# Designing a minibinder against a pentapeptide repeat protein

An exposed β-strand edge poses a particular chemical problem: its backbone groups need precisely aligned hydrogen-bond partners, while the neighbouring side chains need a complementary surface. This site, on a pentapeptide repeat-containing protein from Bacteroidota, combines such an edge with loops bearing both hydrophobic and charged residues. The target sequence may be just one domain of the protein.

The structures here are computed, as is every verdict on whether a mutation helps, harms or maintains binding; nothing is measured.

Target sequence: MTSIYDTGFRNAAFKNCKILGVDFTRCNKYMFSFSFDNCIMDYCTFYGTKLKKTKFLQCSLKEVDFSETDLTSALFTKSDLTGAVFSKTLLEKADFKSATNISIDPEFNTLKKAKFSAFQLEGLLLKYQLDIQYDN

Starting minibinder, 72 residues: GPEPILEVDLPDGSSERMPPDDPDAILRVLAEPPSVEGILALPTRDGEEVVIRVRVYVDLEREEIVYEAIEN

Folding the sequences together gives this model.
């Protein structure tokens, strides 16, 4: 059997899983990346983990703790981030363009080149309690 | 607290427990069958566990080990 370092099988994908409240802080010993497709992952914690380029595709991520997580270049495609916590989180180049319900304080997170649609930008300003009017 | 555990059903009718993040162990049991079924147990934040039934297989194009939930 070829070593996993020779084959590249160091990536894990979870599909259609309902895994509420999981503590992922003790995972990732042997794998370098994860992806989650159509998973319900509400209340999980990734505190302090390295999740560069992790894909969250069509996931429910309600109240997930992403504090002190490296999410550089992560994707949150069509994923619901209601109540998800981002504190001291590395989000450079992270893609939120189709995510919903974001709430991320730019003063406590690294957002250089993070991707948003224009309507999501209010999620970066929630602490100011703005009355935002969109022309229609 | 509890550790993440994958318990796979082997072709001979026995079961084997392994860490779900150990690709060498998983790839060994996938040497003959294209997939195995098993139980994935993951620790929760409150010190309990969540348990799901999964099919485990390899996606060669993406070089991923896949854990896909199945109906009971």
């Amino acid at each position: 059997m070829t070593s996993i370092y020779d084959t590249g099988f160091r990536n894990a994908a979870f599909k259609n899983c309902k895994i509420l409240g999981v503590d992922f802080t003790r995972c990732n010993k042997y794998m370098f990346s994860f992806s989650f497709d159509n998973c319900i992952m509400d209340y999980c914690t990734f505190y302090g983990t390295k999740l560069k380029k992790t894909k969250f595709l069509q996931c429910s991520l309600k109240e997930v703790d992403f504090s002190e997580t490296d999410l550089t270049s992560a994707l949150f495609t069509k994923s619901d981030l209601t109540g998800a916590v981002f504190s001291k989180t590395l989000l450079e180049k992270a893609d939120f363009k189709s995510a919903t319900n974001i709430s991320i304080d730019p003063e406590f997170n690294t957002l250089k080149k993070a991707k948003f649609s224009a309507f999501q930008l209010e999620g970066l300003l929630l602490k100011y309690q703005l009355d935002i009017q969109y022309d229609n | 607290g509890p550790e993440p555990i994958l318990e796979v059903d082997l072709p001979d009718g026995s079961s084997e427990r392994m860490p779900p993040d150990d690709p060498d162990a998983i790839l060994r049991v996938l040497a003959e069958p294209p997939s195995v079924e098993g139980i994935l147990a993951l620790p929760t934040r409150d010190g309990e566990e969540v348990v799901i039934r999964v099919r485990v297989y390899v996606d060669l194009e993406r070089e991923e080990i896949v854990y896909e939930a199945i109906e009971n």

In the starting model, the binder's fifth strand pairs with the target's backbone from Asn11 to Lys15. Binder Pro43 and Arg45 make further backbone hydrogen bonds to target Asp23 and Gly21. Nonpolar binder side chains cover target Phe9, Phe14, Ile19 and Val22, and binder Glu3 forms a salt bridge with target Arg26.

Each design mutates the incumbent, the best design so far, and is compared with it. Mutations always refer to the binder.

## 1. Val50→Phe and Val66→Trp

Binder Val50, in the fourth strand, rests on target Ile19, and Val66, in the fifth, lies against target Ala13 and Lys15. With both enlarged, the design comes out behind in the prediction, and the starting sequence remains the incumbent.

Phe50 spreads over target Lys18, Ile19, Leu20 and Val22, while Trp66 keeps the valine's partners. Binder Leu42, Glu64 and Ala69 lose contact with target Ile19, Ala13 and Asn16, respectively. The rings may crowd the interface, but this comparison cannot separate their effects.

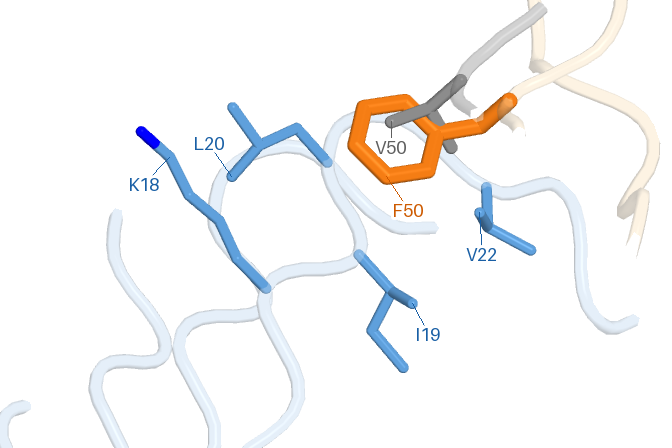
Val50→Phe beside target Lys18, Ile19, Leu20 and Val22, with the old side chain gray, the new one orange and target residues blue. Here and below, any dashes link polar atoms that lie close in one sampled model; the description keeps to bonds found in a majority of the models.

## 2. Glu64→Ser

In the binder's fifth strand, Glu64 lies against target Asn11 and Ala13. Shortening it to serine leaves predicted binding about the same, so the incumbent stays.

Ser64 touches only Asn11 of that pair, and binder Tyr67 picks up target Ala12. The long acidic side chain appears dispensable here.

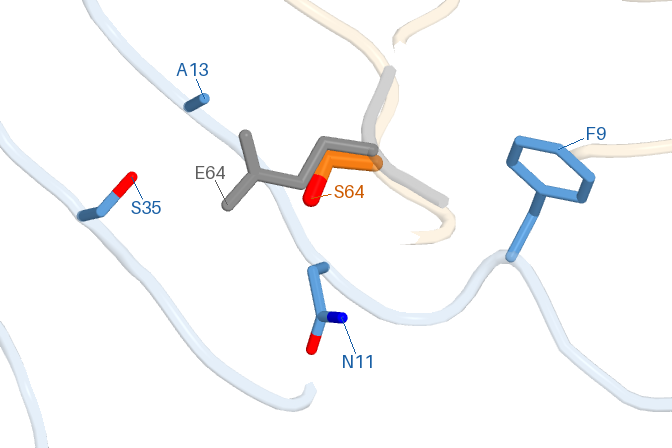
Glu64→Ser with target Phe9, Asn11, Ala13 and Ser35.

## 3. Ala31→Glu

Ala31, in the binder's helix, has no lasting contact with the target. Glutamate is predicted to be tolerated, without displacing the incumbent.

Glu31 also stays clear of the target, which probably explains why the charge matters little. A salt bridge appears elsewhere, between binder Asp21 and target Arg10, but brings no net predicted benefit.

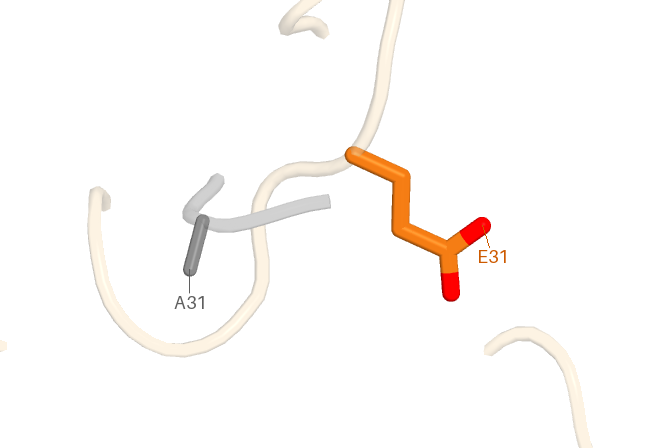
Ala31→Glu, with the old binder overlaid on the new pose and no target residue near enough to draw.

## 4. Glu63→Gly

Binder Glu63, early in the fifth strand, leans on target Phe9 and hydrogen-bonds through its backbone to target Asn11. The predicted effect of removing its side chain is neutral, and the mutation is not kept.

Gly63 loses Phe9 but retains the hydrogen bond, which needs no side chain. The glutamate's packing seems to contribute little.

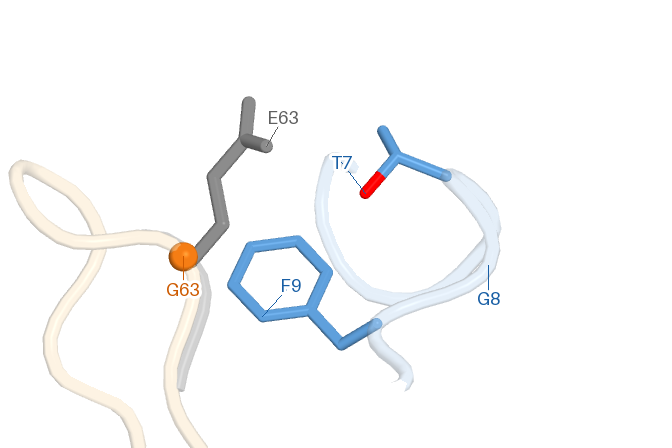
Glu63→Gly with target Thr7, Gly8 and Phe9.

## 5. Glu63→Asp

Aspartate keeps the charge of Glu63 while shortening the side chain that reaches target Phe9. This design comes out level in the prediction, leaving the incumbent in place.

Like glycine, Asp63 gives up Phe9 and preserves the backbone bond to target Asn11, again suggesting that side-chain length matters little here.

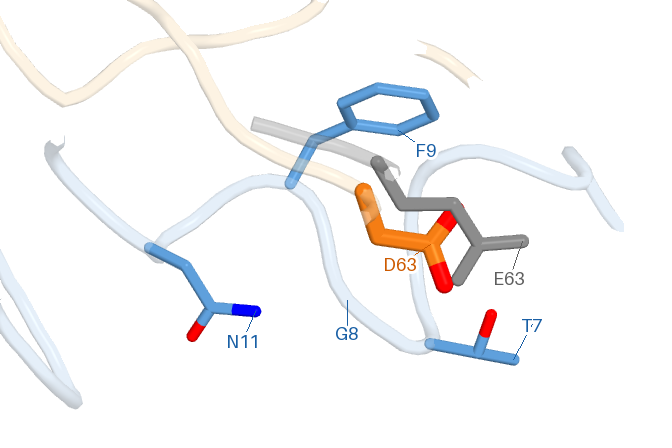
Glu63→Asp with target Thr7, Gly8, Phe9 and Asn11.

## 6. Leu27→Ala

From the binder's helix, Leu27 reaches target Ile4 and Phe9. Trimming it to alanine is predicted to preserve binding, and the incumbent is unchanged.

Ala27 meets target Tyr5 instead, while binder Val58 takes up target Ile4. Such repacking may compensate for the lost hydrophobic bulk.

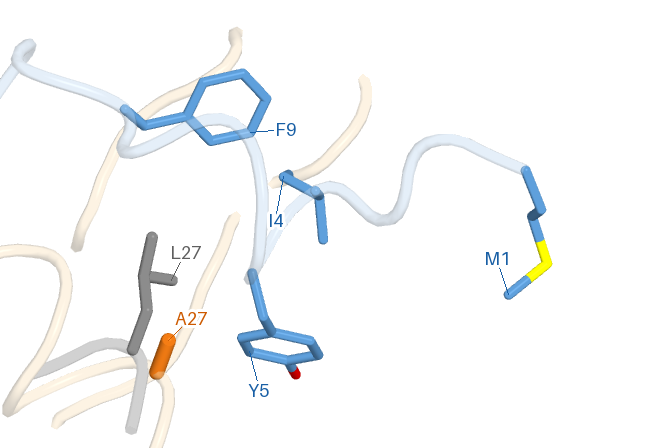
Leu27→Ala with target Met1, Ile4, Tyr5 and Phe9.

## 7. Tyr67→Phe

Tyr67, in the binder's fifth strand, sets its ring against target Phe14 and bonds backbone to backbone with target Ala13 and Lys15. Removing its hydroxyl is predicted to strengthen binding, and this design becomes the incumbent.

Phe67 keeps all those interactions. Elsewhere, binder Pro43 gains target Cys27 and binder Leu42 loses target Ile19. The contacts do not settle the cause, but burying a hydroxyl without a hydrogen-bond partner is costly, so a purely nonpolar ring may suit this patch better.

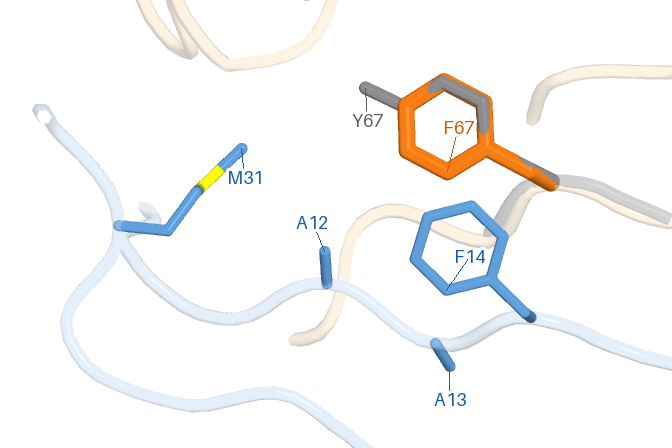
Tyr67→Phe with target Ala12, Ala13, Phe14 and Met31.

## 8. Leu30→Phe

Leu30 belongs to the binder's helix and makes no persistent target contact. With phenylalanine here, the predicted effect is negative, and the mutation is dropped.

The ring finds no steady partner on the target either, and a hydrogen bond that the incumbent makes between binder Glu64 and target Ser35 disappears. The contacts offer no clear explanation; the larger residue might disturb the binder's own packing.

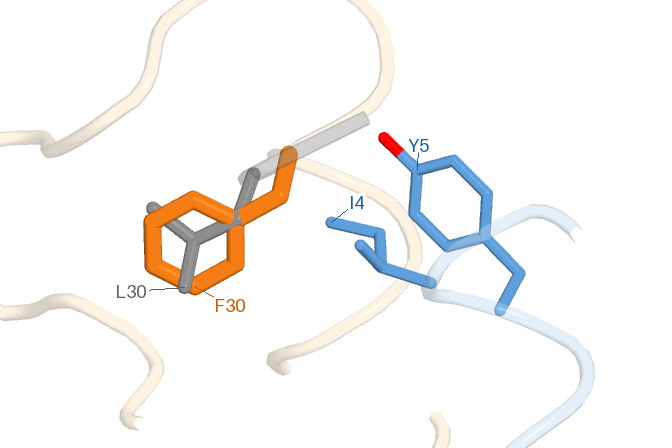
Leu30→Phe with target Ile4 and Tyr5.

## 9. Val66→Trp

Binder Val66, lying against target Ala13 and Lys15, now becomes tryptophan on its own. The mutation is predicted to weaken binding greatly and is discarded.

Trp66 holds Ala13 but loses Lys15. Farther away, binder Asp21 loses target Cys27 and its hydrogen bond to the backbone of target Lys29, while binder Pro23 leaves target Met31. A bulky indole may fit poorly beside the paired strands, where β-branched valine is well suited. It could also have contributed to the first design's result.

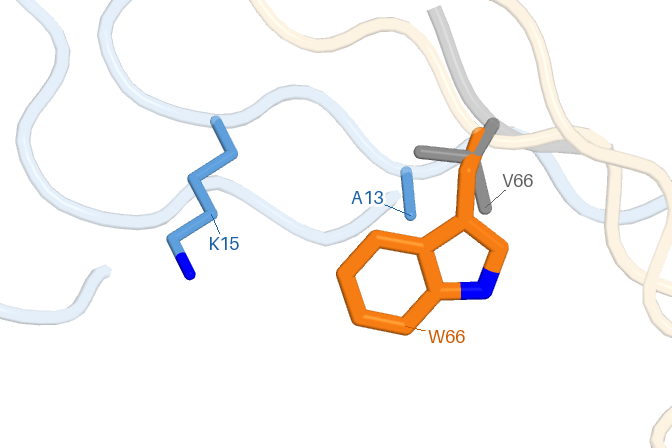
Val66→Trp with target Ala13 and Lys15.

## 10. Glu64→Ser

In the Phe67 incumbent, binder Glu64 touches target Ala13 and hydrogen-bonds to target Ser35. Serine is predicted to be advantageous this time, giving a new incumbent that carries both Phe67 and Ser64.

Ser64 gives up those contacts and sits against target Asn11. A small, uncharged side chain may be easier to accommodate at the strand edge. However, the same mutation was neutral alongside Tyr67, so its benefit appears to depend on context in a way the contacts do not explain.

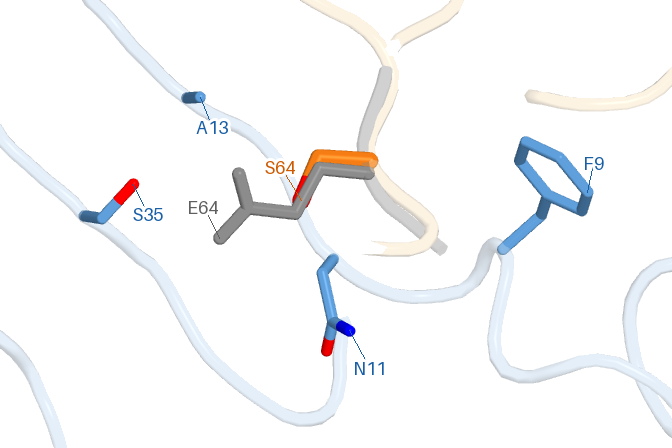
Glu64→Ser in the Phe67 background, with target Phe9, Asn11, Ala13 and Ser35.

## 11. Pro33→His and Arg62→Gln

Both positions lie in binder loops: Pro33 has no regular target contact, and Arg62 only grazes target Asn11. The pair comes out ahead in the prediction and joins Phe67 and Ser64 in the incumbent.

Neither new residue engages the target steadily. Instead, binder Pro23 gains target Tyr30 and binder Pro43 gains target Arg26 and Cys27, while binder Val66 loses target Ala13. Altered loop flexibility or charge may let the binder settle differently, but neither mutation can be credited alone.

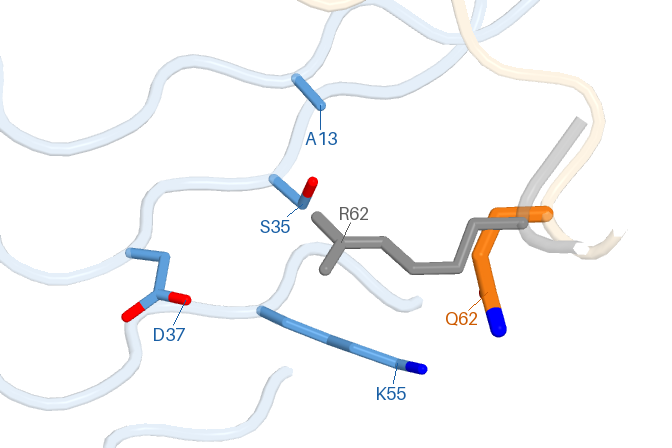
Arg62→Gln with target Ala13, Ser35, Asp37 and Lys55.

## 12. Asp21→Asn

In the loop before the binder's helix, Asp21 contacts target Cys27 and Lys29 and hydrogen-bonds to the latter's backbone. Swapping acid for amide makes little difference to predicted binding, so Asp21 stays.

Asn21 shifts to target Tyr30, which binder Asp22 and Pro23 no longer touch. The hydrogen bond is gone, suggesting that this loop has more than one workable arrangement.

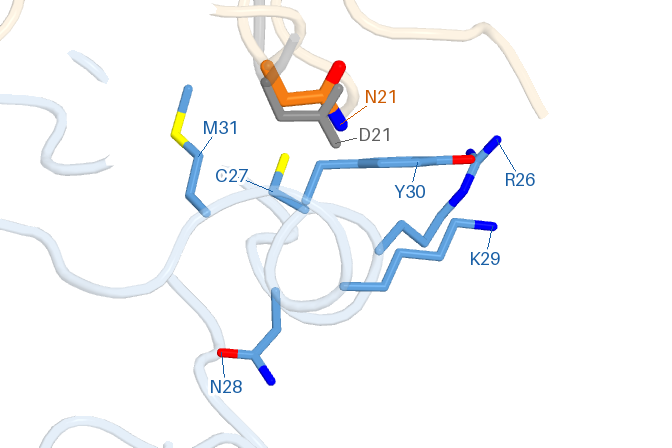
Asp21→Asn with target Arg26, Cys27, Asn28, Lys29, Tyr30 and Met31.

## 13. Val50→Leu

Binder Val50 now covers both Ile19 and Val22 of the target. Leucine is predicted to be tolerated, and the incumbent stands.

Leu50 covers the same pair, although binder Ile52 loses Ile19. Either aliphatic residue seems adequate for this hydrophobic patch, with the extra carbon perhaps just redistributing the packing.

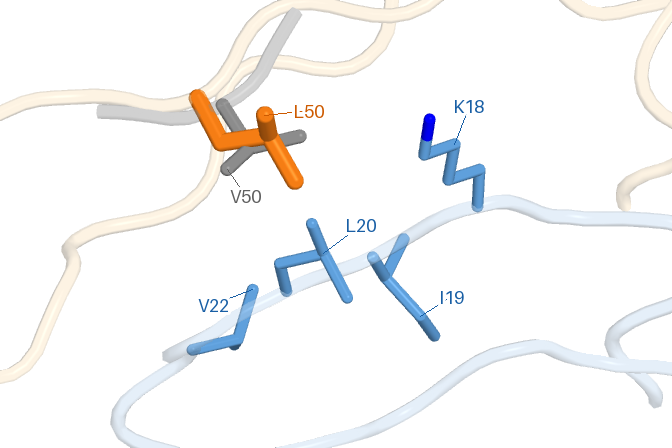
Val50→Leu with target Lys18, Ile19, Leu20 and Val22.

## 14. Leu60→Lys and Glu63→Gln

Leu60, in a binder loop, and Glu63 both rest on target Phe9. The predicted effect of replacing them together is negligible, and neither mutation is carried forward.

Lys60 makes no steady target contact, while Gln63 touches target Gly8 and Phe9. Other binder residues still cover Phe9, which may make the leucine expendable.

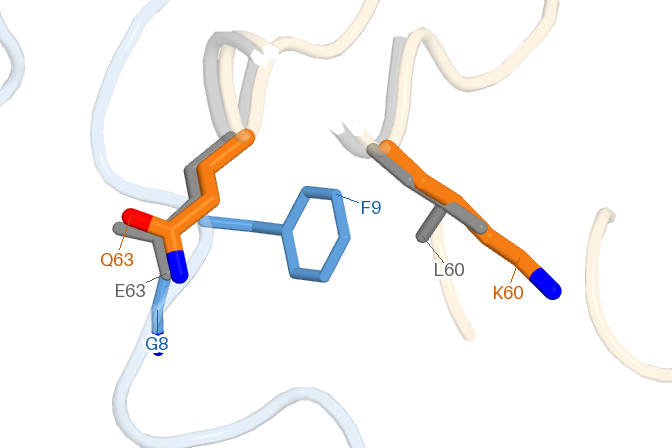
Glu63→Gln and Leu60→Lys with target Gly8 and Phe9.

## 15. Arg28→Tyr and Leu60→Lys

Arg28, in the binder's helix, lacks a consistent target partner, whereas Leu60 touches target Phe9. This combination finishes even with the incumbent in the prediction and is not adopted.

Tyr28 remains outside the interface, and Lys60 just brushes Phe9. Both lysine designs suggest that position 60 is permissive, though neither tests it alone.

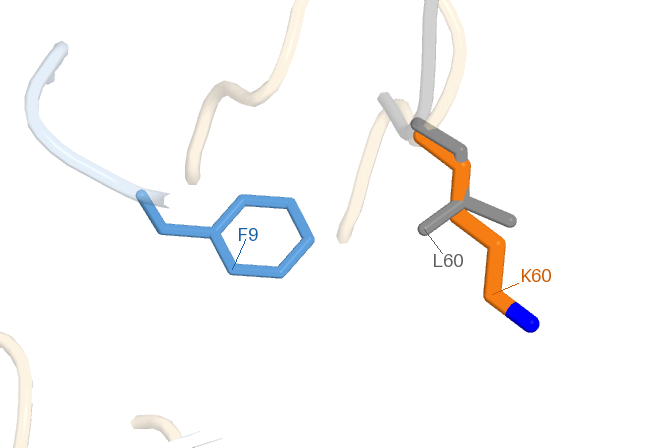
Leu60→Lys with target Phe9.

## 16. Glu63→Tyr and Glu68→Asp

These glutamates in the binder's fifth strand contact the target at Phe9 and Lys15, respectively. Predicted binding holds roughly steady with the replacements, and the incumbent is retained.

Tyr63 stays on Phe9, while Asp68 keeps Lys15 and adds a hydrogen bond to target Asn16. Neither the ring nor the bond yields an evident gain, perhaps because both are solvent-exposed, though opposing effects could cancel.

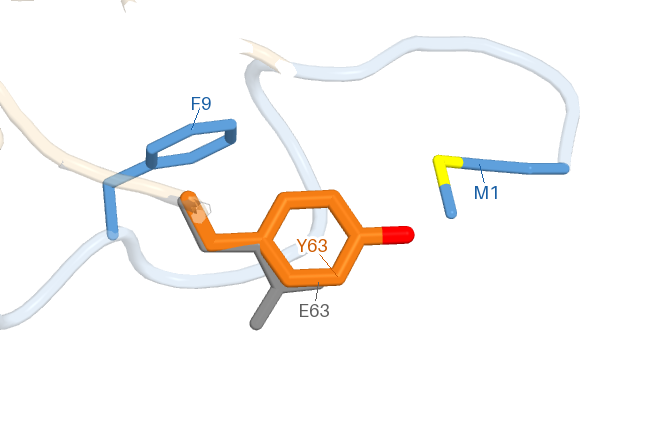
Glu63→Tyr with target Met1 and Phe9.

## The best design

Design 11 is the best overall, carrying Pro33→His, Arg62→Gln, Glu64→Ser and Tyr67→Phe. It comes out far ahead of the start in the prediction, with a confidently modelled interface.

Final sequence: GPEPILEVDLPDGSSERMPPDDPDAILRVLAEHPSVEGILALPTRDGEEVVIRVRVYVDLEQESIVFEAIEN

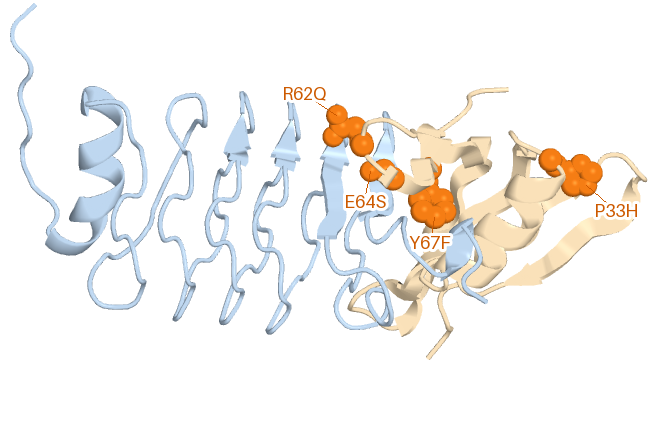
The whole final complex, with the target pale blue, the binder pale orange and side chains that differ from the start as orange spheres.

## What this target wants

The predictions favor a binder built around backbone pairing. Binder Ile65, Phe67 and Ala69 bond to target Asn11, Ala13 and Lys15, while binder Pro43 and Arg45 bond to target Asp23 and Gly21. Along the fifth strand, the preferred side chains are a nonpolar ring at 67 against target Phe14, a compact valine at 66 and, with Phe67 present, a small serine at 64. The loop residues His33 and Gln62 are favored as a pair.

In the models, aliphatic binder residues at 40, 42, 50 and 52 cover target Phe14, Ile19 and Val22, and binder Glu3 pairs with target Arg26. Of these, only position 50 was varied, and it accepts valine or leucine. Binder positions 21, 27, 31, 60 and 63 appear forgiving of the substitutions tried.

The predictions argue against tryptophan at binder position 66 above all, and also against phenylalanine at 30. Phenylalanine at 50 remains uncertain because it was tested only with Trp66. At this site, a good fit along the paired strand appears to matter more than added bulk.